The nanobody covers a largely helical surface of a DUF2218 domain-containing protein from Lentzea. A helix rich in charged side chains runs through the site, and beside it lies a more hydrophobic patch, assembled from another helix, a strand and nearby loops.

Target sequence: MTEFTSVGRSATDRASRYGSQLVKHFTHKDLEGSWEDTRGFVRFSLGLAEFEASSDALVMRVVCSSEEDVARLQDVVERHLVRFGTRDELTVTWS

Starting nanobody: QVQLVETGGGLVQPGGSLRLSCTASGFTFSKIMMYWVRQAPGKGLEWLSGIGSVGDRESYARSVKGRFTISRDNAKNTLYLQMNSLQPDDTAVYFCVKGGDSYDPKRDEQYWGQGTQVTVSS

Predicted starting complex, target first:
Amino acid sequence: MTEFTSVGRSATDRASRYGSQLVKHFTHKDLEGSWEDTRGFVRFSLGLAEFEASSDALVMRVVCSSEEDVARLQDVVERHLVRFGTRDELTVTWS
Amino acid sequence: QVQLVETGGGLVQPGGSLRLSCTASGFTFSKIMMYWVRQAPGKGLEWLSGIGSVGDRESYARSVKGRFTISRDNAKNTLYLQMNSLQPDDTAVYFCVKGGDSYDPKRDEQYWGQGTQVTVSS
């Protein structure tokens, strides 16, 4: 089975707060996920999103079964983070 | 009502270029991920490229990366695909596709244009 991945980074000193907020938002919509300490995940129909907070960034990794689904899941995660982090002017850089 | 109209297809020689356009109406264009898909004769659908709803992030299938460029003009509600270095196996009907705004693609209605034919032949 072919696996497609991408890693995104958003610079912030509030990474754990935003990571927790993202995961809680999606689990409220009945998706499987959890956040503990500085790490978390959410399982989407599109694929898996994993999150890790450091002192200066939120790192997010998406894992999907197609290039299309990577692009779609990146968009889902990015638009929600940017919306939650409007006051901090958050952006995401993907690689 | 959502409408997507593709234009710019045609016949081109190998190595040539074409620019496809897709004019959109019936939704807030700037807030929606858009993408291009093609279908070659006798083949399934192939996703080519997408442009994100935030920051216009571009994504490309490996088969077209470096040769195709997606872009959008939100003032004109128009999506573009610049196609360079075209080869015969790029021959297909090219479709403009509106993405959804939810986290679950099975809950989103996708809207498709009618398609525009691109034929690459000497």
């Amino acid at each position: 089975m072919t696996e497609f991945t991408s890693v995104g980074r958003s610079a912030t000193d509030r990474a754990s707060r935003y990571g927790s907020q993202l995961v809680k938002h999606f689990t409220h919509k009945d998706l499987e996920g959890s956040w503990e300490d500085t790490r978390g995940f959410v399982r989407f129909s599109l694929g898996l999103a994993e999150f890790e907070a450091s002192s200066d960034a939120l790192v997010m990794r998406v894992v999907c079964s197609s290039e299309e689904d990577v692009a779609r899941l990146q968009d889902v995660v990015e638009r929600h983070l940017v919306r939650f982090g409007t006051r901090d002017e958050l952006t995401v850089t993907w690689s | 009502q959502v409408q997507l109209v593709e234009t710019g297809g045609g016949l081109v020689q190998p190595g040539g270029s074409l620019r496809l356009s897709c004019t959109a109406s019936g939704f807030t264009f700037s807030k929606i991920m858009m993408y291009w898909v093609r279908q070659a004769p006798g083949k399934g659908l192939e996703w080519l490229s997408g442009i994100g709803s935030v920051g216009d992030r571009e994504s490309y299938a490996r088969s077209v990366k470096g040769r195709f460029t997606i872009s959008r003009d939100n003032a004109k509600n128009t999506l573009y695909l610049q196609m360079n270095s075209l080869q015969p196996d790029d021959t297909a009907v090219y479709f403009c596709v509106k993405g959804g705004d939810s986290y679950d693609p099975k809950r989103d209605e996708q809207y498709w244009g009618q398609g525009t034919q691109v034929t690459v032949s000497s």

Numbering is sequential along each chain rather than by an antibody scheme. All structures and binding effects here are computed, so experiments might tell a different story.

The first mutant is Met33→His + Ser53→Tyr + Ser102→Tyr + Asp104→Phe. In the parent sequence, meaning the best design so far, Met33 in CDR1 rests on target Ala71, Arg72 and Asp75, and Ser53 in CDR2 hydrogen-bonds to that aspartate. In CDR3, Ser102 makes a backbone hydrogen bond to target Arg79, and Asp104 grazes target Ser45. Predicted binding is much weaker. No reliable pose emerges, so the loss cannot be traced to any one of these bulkier side chains.

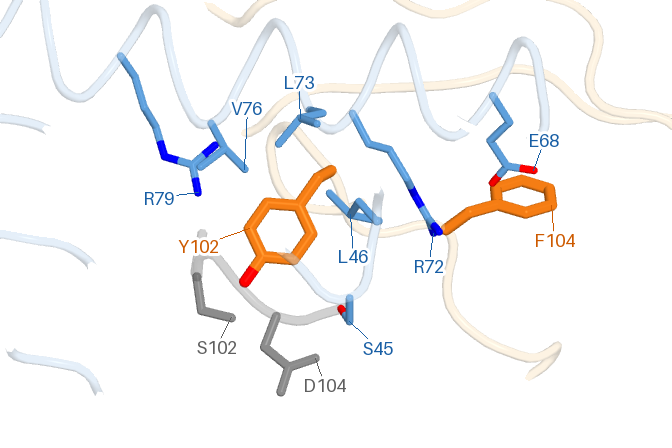
Ser102→Tyr + Asp104→Phe laid onto the parent's pose near target Ser45 and Arg79, with old side chains gray, new ones orange and target residues blue. In every panel, a dashed line is a polar contact in that particular model; the discussion ignores those that don't recur across predictions.

Met33→Phe + Ser53→Arg + Arg57→Gln + Tyr103→Leu also alters Arg57, which pairs with target Glu78 and leans on Trp94, and Tyr103, which lies against target Lys29 and Phe44. The combination is predicted to be deleterious. Arg53 forms salt bridges with target Asp75 and Glu78 but approaches the like-charged Arg79. The nanobody shifts, and its Tyr35, Trp47 and Val54 each lose a contact with the central helix, which may outweigh the gains.

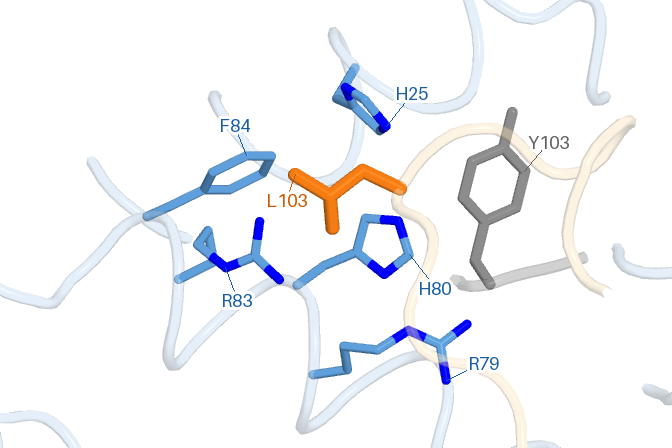
Tyr103→Leu near target His25, His80 and Arg83, with the parent laid onto the new pose.

In Gly52→His + Ser53→Arg + Arg57→Ala + Asp101→Glu, those two polar CDR2 contacts change along with Gly52 and Asp101, which brush target Asp75 and Arg79, respectively. Predicted binding falls sharply. With no dependable complex to inspect, crowding around target Asp75 is only a guess.

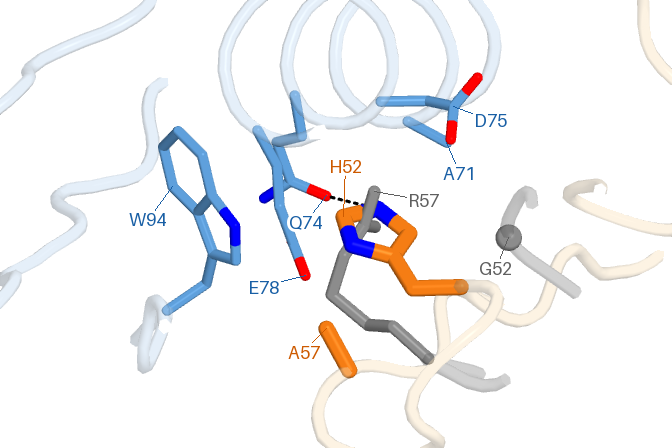
Gly52→His + Arg57→Ala beside target Asp75, Glu78 and Trp94.

Ser102→Glu changes only the serine that shares a backbone hydrogen bond with target Arg79. Predicted binding is weaker. The glutamate forms a salt bridge with target Lys29, but the backbone bond disappears and binder Tyr103 loses its packing against that lysine. The ion pair apparently does not repay those losses.

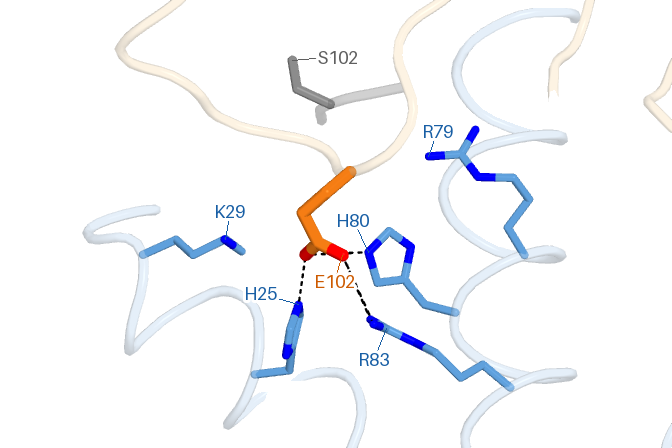
Ser102→Glu with target Lys29 and Arg79.

Arg57→Tyr + Asp101→Glu + Tyr103→Glu + Gln110→Tyr replaces the partners of target Glu78 and Phe44, plus two residues that skim target Arg79 and Arg72. This set is predicted to be strongly deleterious. The pose is uncertain, though a carboxylate at 103 would plausibly suit the hydrophobic patch poorly.

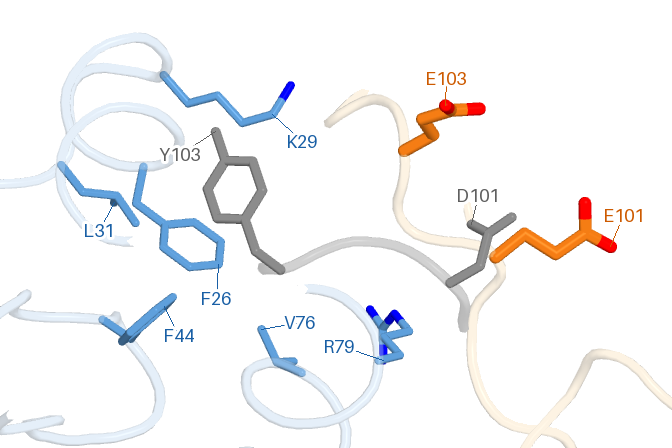
Tyr103→Glu + Asp101→Glu laid onto the parent's pose near target Lys29, Phe44 and Arg79.

Lys31→Ser + Met33→Phe + Tyr103→Ile + Asp108→Gly takes in two residues without steady contacts, along with Met33 on the helix and Tyr103 on the patch. Predicted binding is far weaker, and there is no trustworthy pose to explain why.

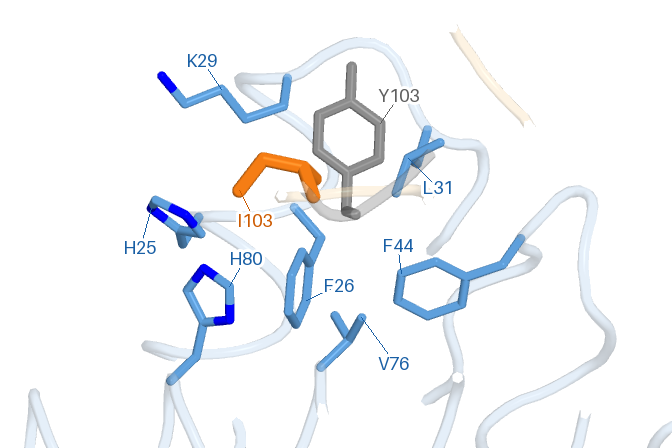
Tyr103→Ile among target Phe26, Lys29, Leu31 and Phe44.

Arg57→His alone swaps the side chain that spans target Glu78 and Trp94. The substitution is predicted to be deleterious. Histidine still touches the tryptophan and hydrogen-bonds to target Gln74, but the salt bridge is gone, suggesting that arginine's reach and charge matter here.

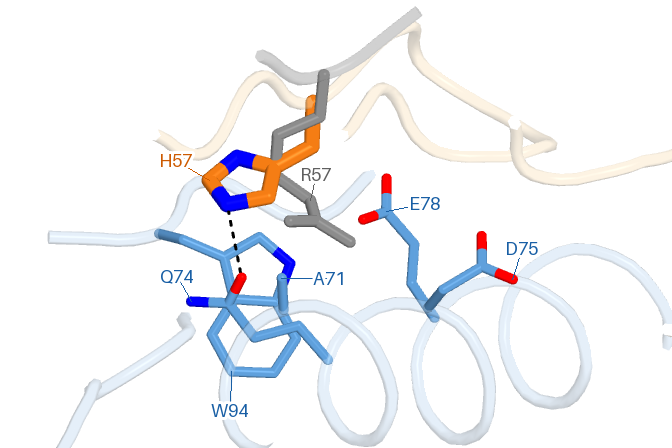
Arg57→His with target Gln74, Glu78 and Trp94.

Met33→Tyr + Arg57→Tyr + Tyr103→Phe + Pro105→Phe changes residues on both helix and patch, including the proline seated on target Leu46. The predicted effect is strongly deleterious. The complex has no well-defined arrangement, perhaps because there is too little room for the added rings.

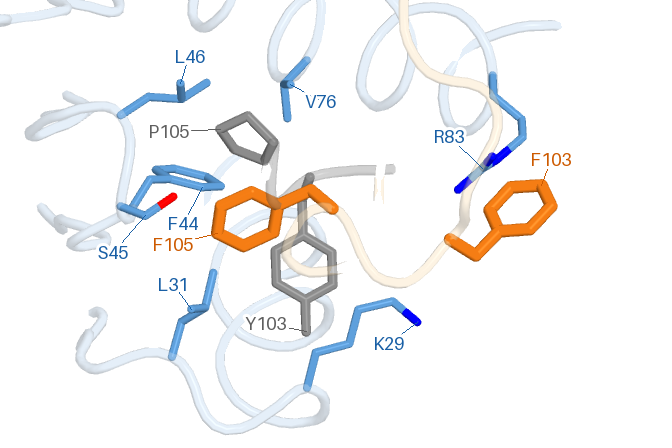
Tyr103→Phe + Pro105→Phe laid onto the parent's pose near target Lys29, Phe44 and Leu46.

Ser53→Thr + Asp56→Ser + Tyr103→Pro + Arg107→Pro alters the serine on target Asp75, the tyrosine on target Lys29 and Phe44, and two residues with no lasting contact. It is predicted to be about neutral, and the parent sequence stays. Thr53 keeps serine's hydrogen bonds, Pro103 meets target Phe26 and Lys29, and Pro107 makes a backbone hydrogen bond to target Arg72. Each change may be tolerated, or gains and losses may cancel.

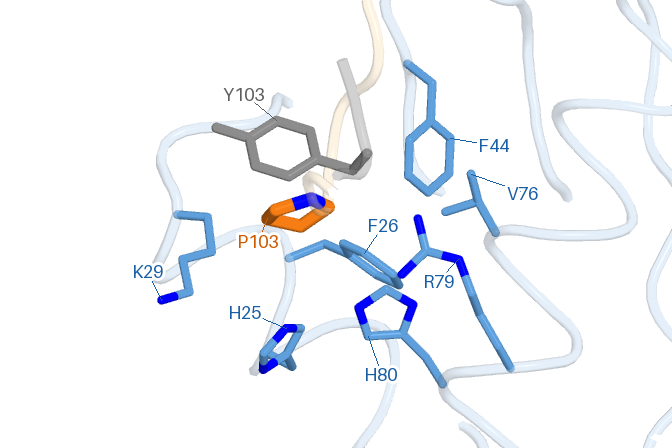
Tyr103→Pro near target Phe26, Lys29 and Phe44.

Tyr35→His replaces a CDR1 residue that both packs against and hydrogen-bonds to target Arg72. Predicted binding is stronger, and this mutant becomes the parent sequence. His35 keeps the packing without the hydrogen bond, so its contacts alone do not explain the gain. The smaller ring may leave the arginine more room.

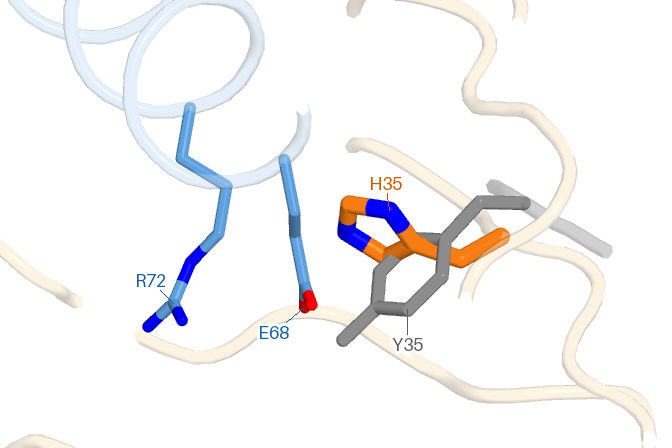
Tyr35→His beside target Glu68 and Arg72.

On this background comes Met33→Phe + Asp56→Asn + Tyr103→Ile + Glu109→Asp. Met33 still sits on the helix, Tyr103 now touches target Phe26, Lys29, Leu31 and Phe44, and neither acidic residue has a steady partner. Predicted binding is much weaker. The pose moves, separating His35 from target Arg72 and breaking the bonds from Ser53 to target Asp75. New contacts, such as Asn56 with the backbone of target Trp94, seem not to compensate.

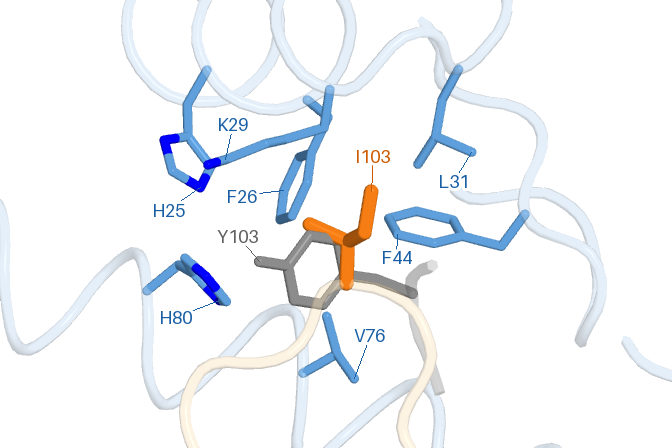
Tyr103→Ile with target Phe26, Lys29 and Leu31.

Ser53→Tyr by itself exchanges the small hydroxyl residue bonded to target Asp75 for a large one. It is predicted to be strongly deleterious. The ring lies against target Arg79, the bonds to the aspartate vanish, and Met33 loses touch with target Arg72. Tyrosine probably holds its hydroxyl too far out to do what serine and threonine can.

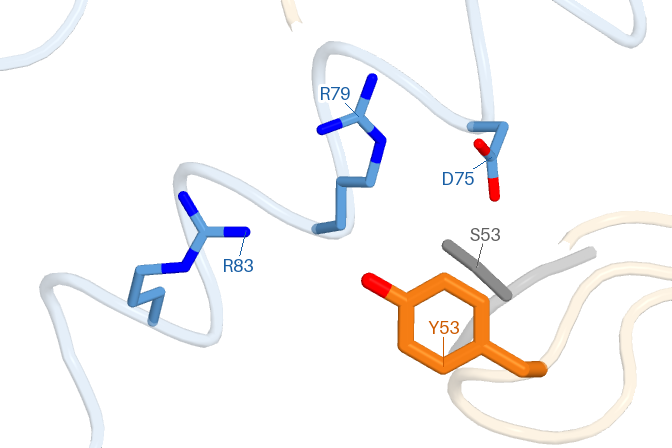
Ser53→Tyr near target Asp75 and Arg79.

Next is Ser59→Asn + Gly99→Asp + Ser102→Arg + Asp108→Gly. In the current parent, Ser59 grazes target Ala71 and Gln74, Gly99 has no regular partner, Ser102 only brushes target Val76, and Asp108 pairs with target Arg72. The set is predicted to be beneficial, and all four are carried forward. Asp99 takes over the salt bridge, Asn59 packs against target Ala71 and hydrogen-bonds to Gln74, and Arg102 makes a backbone hydrogen bond to target Arg79. Binder Arg107 and Gln110 also engage target Glu68. The wider polar network is a likely reason, though no single substitution can be credited.

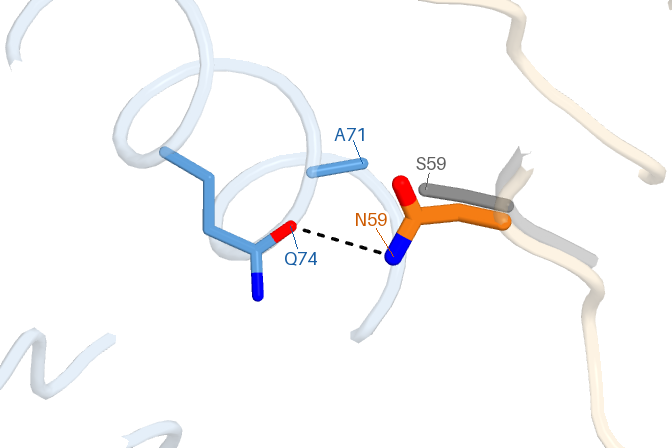
Ser59→Asn with target Ala71 and Gln74.

Tyr103→Pro now appears alone, replacing a ring that contacts target Phe26, Lys29 and Leu31. Predicted binding strengthens, so proline joins the parent sequence. It retains the first two contacts, while binder Lys106 gains a backbone hydrogen bond to target Arg72 and binder Gln110 settles against the same arginine. Proline restricts the backbone and may hold CDR3 in a shape that fits.

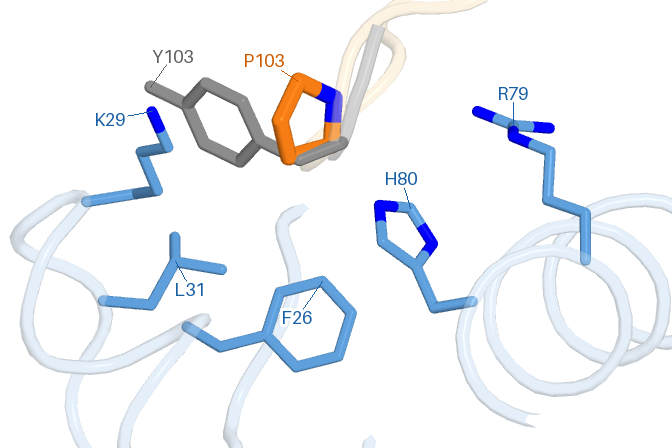
Tyr103→Pro beside target Phe26, Lys29 and Leu31.

Met33→Phe alone changes the residue lying across target Ala71, Arg72 and Asp75. Predicted binding is far weaker. Phenylalanine touches the same residues, and the lost packing of binder Gln110 against the arginine hardly explains so large an effect. A flexible methionine may follow the helix surface better than a rigid ring, consistent with the weaker predicted binding of every mutant with a ring here.

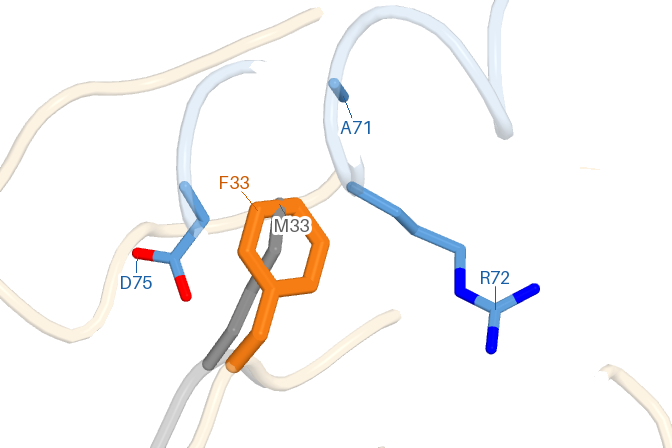
Met33→Phe against target Ala71, Arg72 and Asp75.

Pro105→Leu replaces the proline that now rests on target Leu46 and Val76. The change is predicted to be deleterious. Leucine finds no stable contact, Arg102 loses its bond to target Arg79, and Asp104 leaves target Leu31, although Arg57 gains a salt bridge with target Asp75. Proline likely supplies loop shape as well as packing.

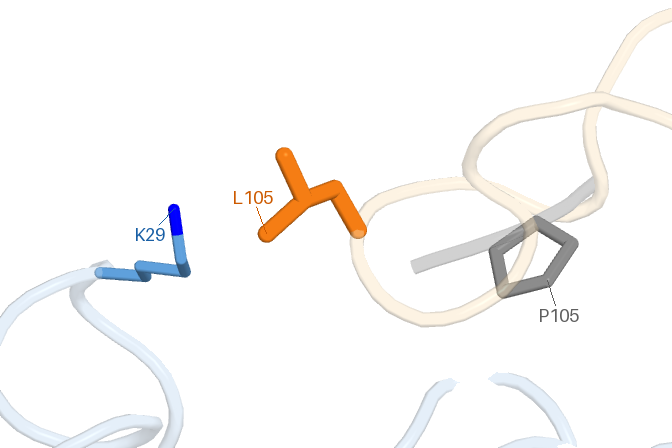
Pro105→Leu near target Lys29, with the parent laid onto the new pose.

The best design of the series carries Tyr35→His + Ser59→Asn + Gly99→Asp + Ser102→Arg + Tyr103→Pro + Asp108→Gly. Its predicted binding is much stronger than that of the starting nanobody, and its interface is modelled with confidence.

Final sequence: QVQLVETGGGLVQPGGSLRLSCTASGFTFSKIMMHWVRQAPGKGLEWLSGIGSVGDRENYARSVKGRFTISRDNAKNTLYLQMNSLQPDDTAVYFCVKDGDRPDPKRGEQYWGQGTQVTVSS

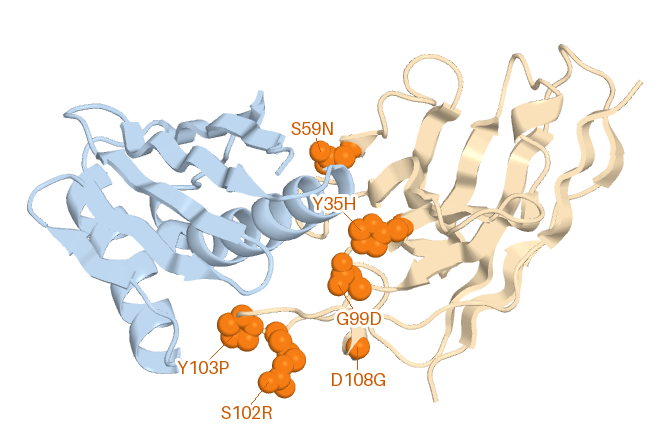
The final complex, with the target pale blue, the nanobody pale orange and side chains that differ from the start as orange spheres.

Along the target's charged helix, the predictions favor a flexible methionine at binder position 33, histidine over tyrosine at 35, a small hydroxyl residue at 53 for target Asp75, and arginine at 57 to reach target Glu78. Asn59 facing target Gln74 and Asp99 facing target Arg72 are favored as part of a set with binder Arg102 and Gly108. Over the hydrophobic patch, they favor compact prolines at 103 and 105, against target Phe26 and Leu46. They argue against aromatic rings at 33 or 53, removing the charge at 57, glutamate at 102 and leucine at 105.